Q: A glutamate sits on a helix, flanked by arginines and hydrophobic side chains, at the site where this nanobody is modelled. The target is a winged helix-turn-helix domain-containing protein from Bacteroidota.

Target: MREFIARVRVIFRRNEEKARYSSPQSAQIIIAGLEIDVDKRKVMLRGERIELSPREFELIVLLASNPCRSYSRKQLLSLVWGYDFEGYEHTVNTRINRLRGKIETDVSSPTFILTTWGIGYRFNEEL

Starting nanobody: QVQLVESGGGLVQPGGSLRLSCAASGSGFLRYREGWYRQAPGEQRESVASMGLSGNTNYADSVKGRFTISRDNAKNTVALQMNSLKPEDTAVYYCHALVFRIGDLPDYWGQGTQVTVSS

Co-folded model of the target and the binder:
Amino acid sequence: MREFIARVRVIFRRNEEKARYSSPQSAQIIIAGLEIDVDKRKVMLRGERIELSPREFELIVLLASNPCRSYSRKQLLSLVWGYDFEGYEHTVNTRINRLRGKIETDVSSPTFILTTWGIGYRFNEEL
Amino acid sequence: QVQLVESGGGLVQPGGSLRLSCAASGSGFLRYREGWYRQAPGEQRESVASMGLSGNTNYADSVKGRFTISRDNAKNTVALQMNSLKPEDTAVYYCHALVFRIGDLPDYWGQGTQVTVSS
Repeated sequence: MREFIARVRVIFRRNEEKARYSSPQSAQIIIAGLEIDVDKRKVMLRGERIELSPREFELIVLLASNPCRSYSRKQLLSLVWGYDFEGYEHTVNTRINRLRGKIETDVSSPTFILTTWGIGYRFNEEL
Repeated sequence: QVQLVESGGGLVQPGGSLRLSCAASGSGFLRYREGWYRQAPGEQRESVASMGLSGNTNYADSVKGRFTISRDNAKNTVALQMNSLKPEDTAVYYCHALVFRIGDLPDYWGQGTQVTVSS
């Protein structure tokens, strides 16, 4: 009886994770009330439309598509700004702060976009 | 699989213009950032122009005001309009795309097209 209950819970967890993260052509990411439709450039948070700047949108798409990966500020400059950007690494901090201001309930205690101290930024893989 | 094929290179006099085009083929991909690199003999490949997912552009300082990147979603192409060409623009030009994929961000390169600016 107890073994049967444990096996059922494992199956549900695995299927739910695959359904949320495997849609490369119809790029829609849905995590903890955040919904990103990449094709329509539309972001919803708990039912409300969130307006992001082009850089903020590109940041959230990149981070949320690989939540286990931390990105350095230099990597984010290259991937989001396209390499030869004259902005400094603090430009990344500024854009992350603006993005956090739009999606985090408390910017001093972020839950979506985390800092990996000594490295850079990541999307929370435990949401 | 993504395949990128460049066209539009050639020989042109200083002050002239060329339009490079890059056709992207394949299915099941979304381009995160795409654009153009160039490499002159004996030099490193350098970014020339790129366009992000949101349509924002970035240009190398040496080409600002002279080159314009554009995208035609109906034709699935990316183009580079090159005006006021200088001998220093002589290089092989490569189309490049970062392809968005959950858990990965692979990149793809075209085979390159020669641009020669000489009197």

How do they meet?

A: That glutamate is target E58, approached by the binder's CDR1 and CDR2 loops, while CDR3 lies near target S65 and L79. Numbering is sequential along each chain. All structures and outcomes here are predictions, untested by experiment.

Q: In CDR2, binder S54 hydrogen-bonds to target R41, E58 and the P54 backbone. What does S54G do?

A: It is predicted to impair binding. Glycine keeps only the bond from its backbone to target E58, so the serine's side-chain contacts probably help in this setting.

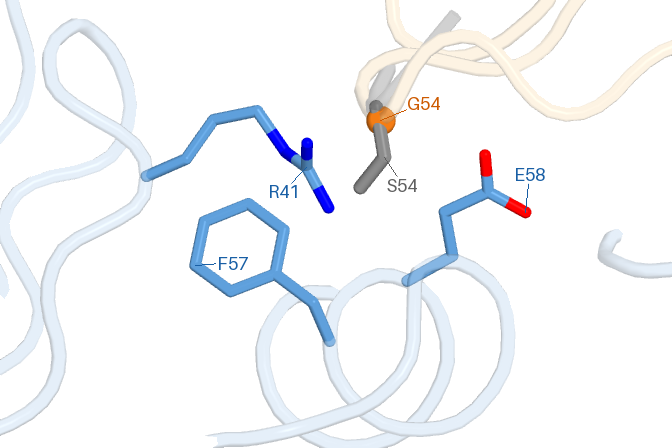
S54G beside target R41, F57 and E58, with the old residue gray, the new orange and the target blue. The close-ups each come from a single predicted structure, whose polar contacts are dashed; the text follows the consensus of the predictions, so the two can differ.

Q: Binder R33, in CDR1, forms a salt bridge with target E58, bonds to the L79 and V80 backbones, and lies near the like-charged R55. What about R33A?

A: This mutant is far inferior by the score and cannot be placed reliably on the target. Alanine presumably lacks the reach and charge for those bonds.

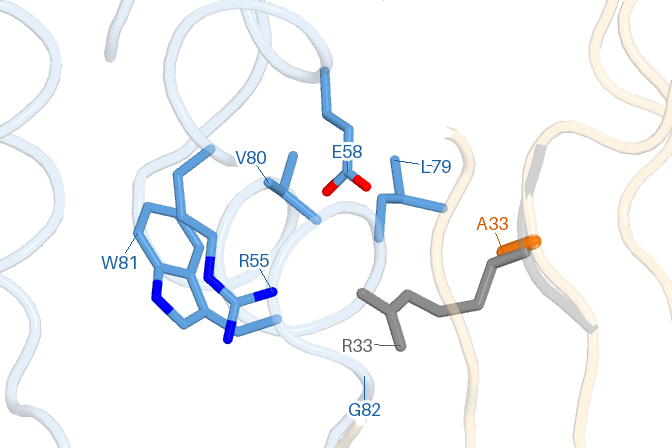
R33A laid onto the earlier pose, with target R55, E58, L79 and V80.

Q: Binder G103, in CDR3, shares a backbone-to-backbone hydrogen bond with target S65. How does G103A fare?

A: It is computed to be unfavorable. Alanine only grazes target S65 and N66, the bond disappears, and binder I102 leaves target S65. The added methyl may disturb a loop shape that glycine allows.

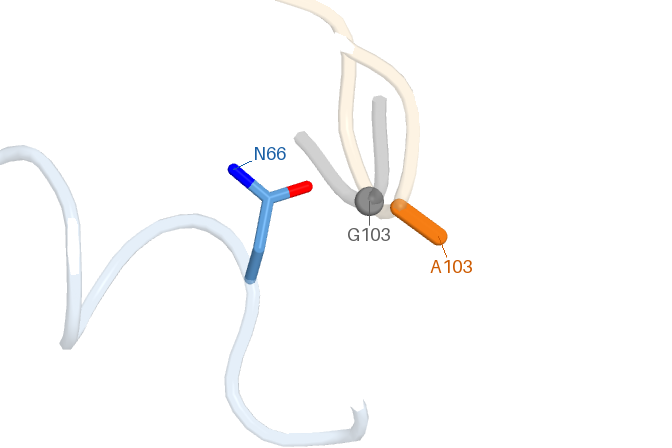
G103A beside target N66.

Q: Binder L53, in CDR2, rests against target V38, F57 and V61, its backbone bonded to E58. And L53W?

A: The substitution is predicted to be harmless, without gain. Tryptophan covers the same patch, but the backbone bond goes and the binder shifts, perhaps to accommodate the larger ring.

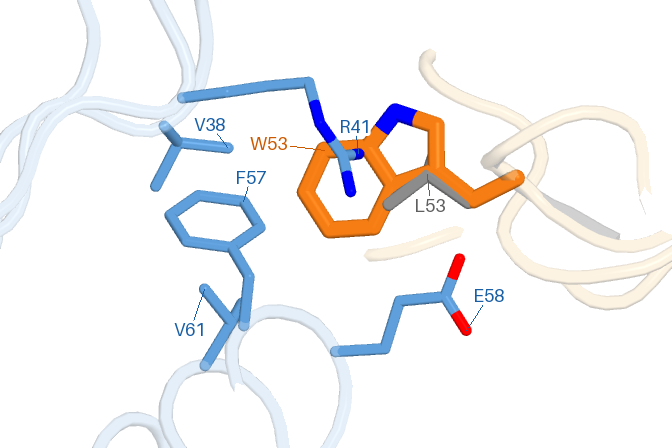
L53W among target V38, F57, E58 and V61.

Q: What if R33T puts a small polar residue in place of the arginine paired with target E58?

A: Binding is predicted to be severely impaired, and no dependable pose emerges. Threonine can hydrogen-bond, but it is uncharged and probably too short to replace arginine.

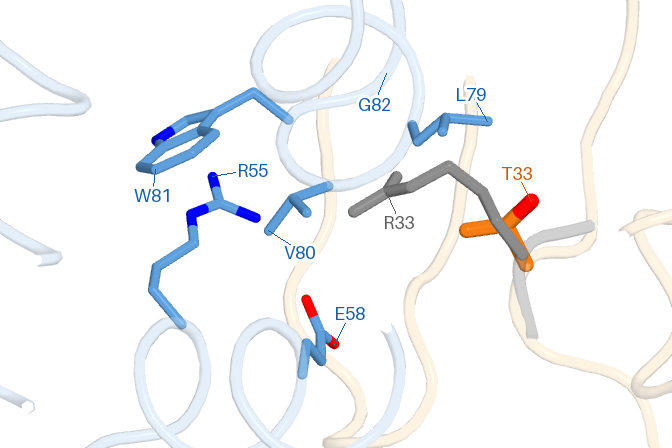
R33T laid onto the earlier pose, with target R55, E58, L79 and V80.

Q: And L53I, which reshapes the leucine lying on target V38, F57 and V61?

A: By the score, it is about level with the start. Isoleucine retains target V38 and F57 but loses V61 and the E58 bond. The position seems to accept varied hydrophobic shapes.

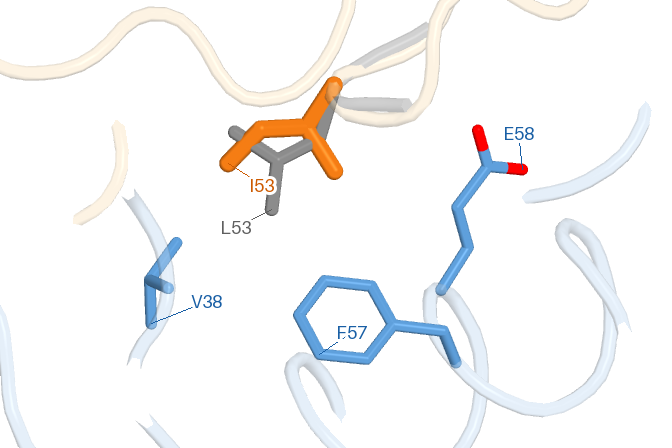
L53I near target V38, F57 and E58.

Q: One mutant combines L30I, L53V, S54G and F100L. Binder L30 touches target V38, binder F100 touches target A27, V61 and S65, and both CDR2 residues bond to target E58. What happens?

A: It is superior by the score and becomes the incumbent, the design that further substitutions build on. Binder I30 spans target F12, A27 and V38, while binder L100 meets target V61, L62 and S65. Binder V53 gains a backbone bond to target R41, and binder G54 keeps one to target E58. Better hydrophobic fit may be responsible, but no single substitution can take credit, and S54G alone is unfavorable.

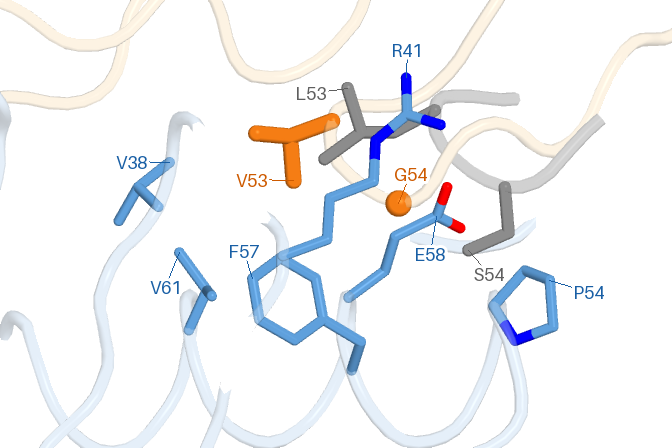
L53V and S54G with target R41, F57, E58 and V61.

Q: Binder R101, in CDR3, only brushes target N66. Does R101Y matter?

A: It is computed to be neutral, so arginine stays. Tyrosine finds no lasting contact, suggesting that this side chain contributes little.

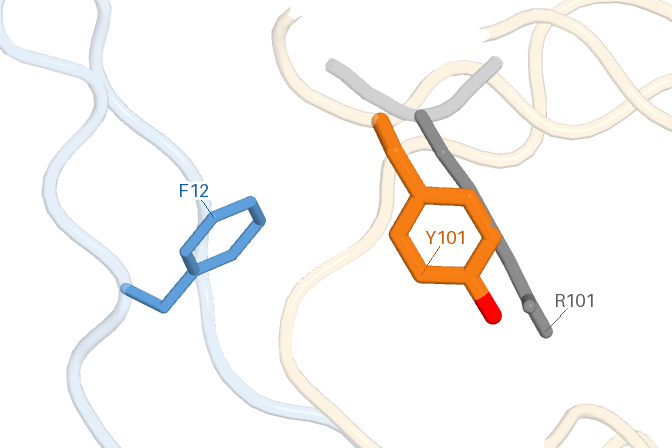
R101Y with target F12.

Q: What about G26T, R33N, G54Q and G55V together? Binder G26 has no stable partner, R33 makes the salt bridge, and the G54 and G55 backbones bond to target E58.

A: The combination is predicted to be very harmful, leaving the binder's placement uncertain. Losing the arginine could suffice, given the other substitutions there, though side chains replacing the CDR2 glycines might also crowd the loop.

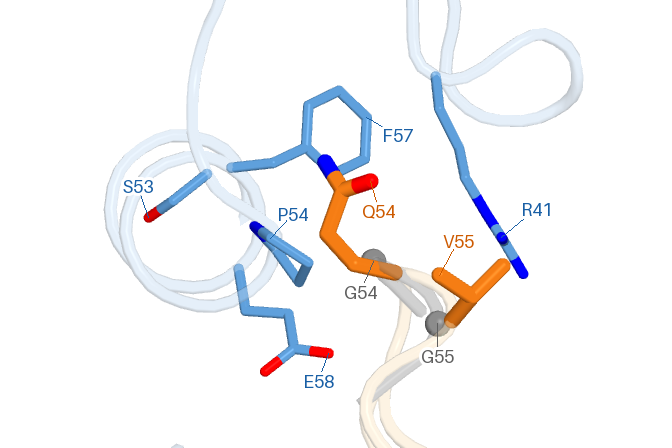
G54Q and G55V laid onto the earlier pose, with target R41, P54, F57 and E58.

Q: Binder N56, in CDR2, lies against target R55 and E58, bonding to the latter through its backbone. How does N56S compare?

A: It is predicted to improve binding and joins the incumbent. Serine keeps the backbone bond and adds hydrogen bonds to target R55 and E58, while binder N58 also gains one to target R55. The shorter side chain seems to position its hydroxyl well for both charged groups.

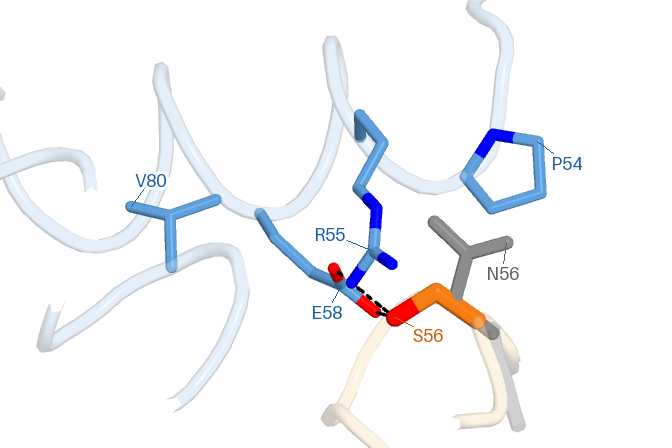
N56S with target P54, R55, E58 and V80.

Q: Binder G26, in CDR1, now skims target Q25. What does G26T do alone?

A: It is predicted to be harmless but is not kept. Threonine makes no persistent contact, probably because it sits at the rim of the interface.

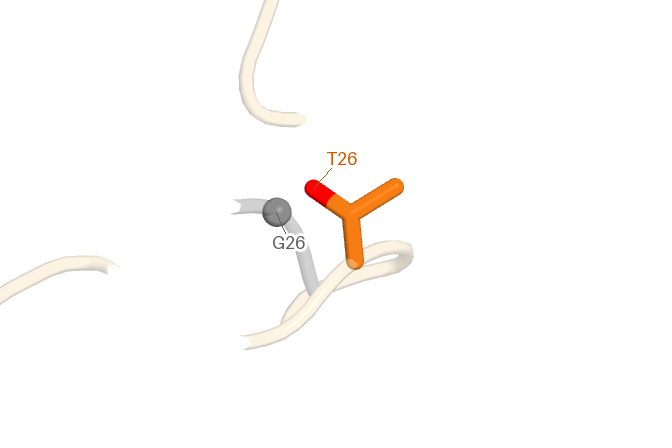
G26T, with no target residue near enough to draw.

Q: Consider S27L, G52S, V53T and N58V. Binder S27 grazes target Q25, and binder G52 grazes target R41 and E58. Binder V53 contacts target R41, F57 and E58, and binder N58 bonds to target R55 and the W81 backbone. What follows?

A: This mutant is computed to be strongly unfavorable, with no trustworthy pose. Valine cannot make asparagine's side-chain bonds, threonine brings polarity to a hydrophobic contact, and serine may crowd CDR2, but the causes cannot be separated.

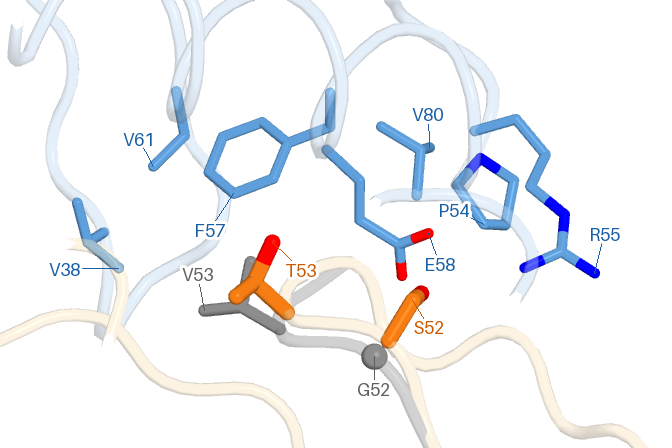
V53T and G52S laid onto the earlier pose, with target V38, F57, E58 and V61.

Q: Binder L105, in CDR3, sits against target L62 and L79. What about L105I?

A: The substitution is predicted to be helpful and is carried forward. Isoleucine keeps target L79 and trades L62 for Y71, while binder L100 loses target S65. Branching nearer the backbone may suit this hydrophobic surface.

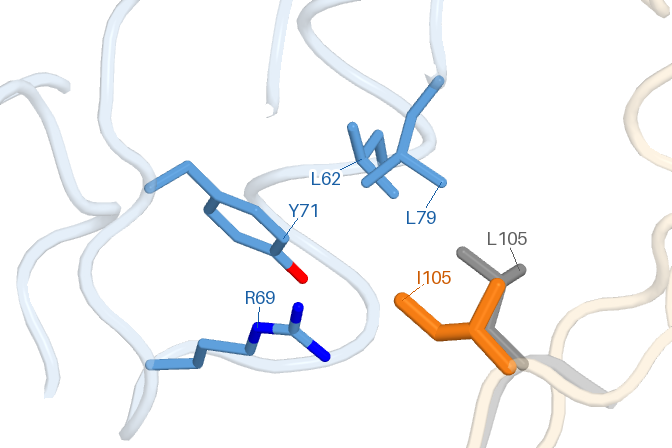
L105I among target L62, R69, Y71 and L79.

Q: Binder I102, in CDR3, has no steady partner in the incumbent. Does I102V change anything?

A: The score hardly moves, and isoleucine stays. Valine is equally unengaged, so trimming a carbon probably costs little.

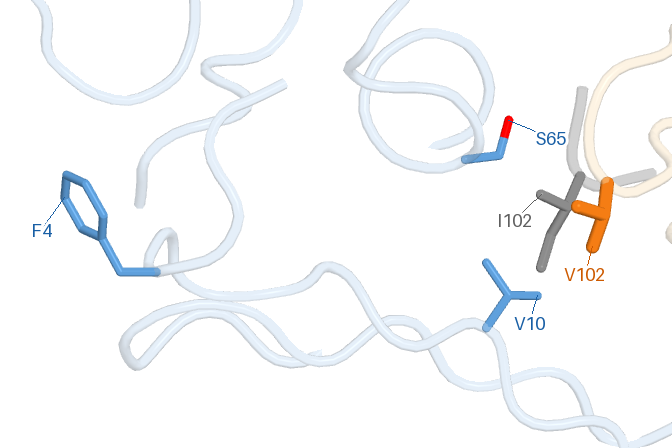
I102V with target F4, V10 and S65.

Q: And I102P, which constrains the backbone at that unengaged position?

A: Proline is computed to be neutral and is not adopted. It forms no lasting contact, although binder N73 gains a bond to the target D39 backbone. The loop apparently tolerates the constraint.

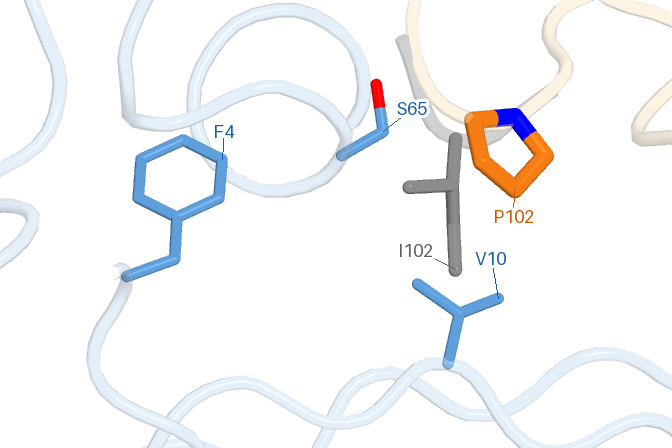
I102P with target F4, V10 and S65.

Q: Which design is best overall?

A: The incumbent with L30I, L53V, S54G, N56S, F100L and L105I is far superior to the start by the score, and its interface is confidently predicted.

Final nanobody: QVQLVESGGGLVQPGGSLRLSCAASGSGFIRYREGWYRQAPGEQRESVASMGVGGSTNYADSVKGRFTISRDNAKNTVALQMNSLKPEDTAVYYCHALVLRIGDIPDYWGQGTQVTVSS

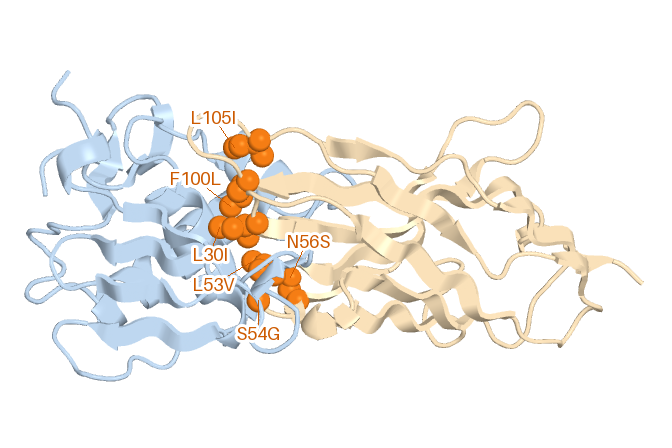
The final complex, with the target pale blue, the binder pale orange and the changed side chains as orange spheres.

Q: What does this target want from a binder?

A: The predictions favor surrounding target E58 with polar partners: the binder's arginine at 33, backbone bonds from 54 through 56, and a serine hydroxyl at 56. Binder N58 extends this network to target R55 and W81.

Around that center, they favor aliphatic side chains at binder 30, 53, 100 and 105, with binder Y32 lying on target V61, L62 and V80. Binder 53 accepts several hydrophobic shapes, while 26, 101 and 102 seem indifferent to the substitutions tried.

They argue against replacing binder R33 with a short, uncharged residue, adding a methyl at G103, or making S54G alone in the starting design. Replacing the CDR2 glycines or binder N58 also warrants caution, though that evidence comes only from combined substitutions.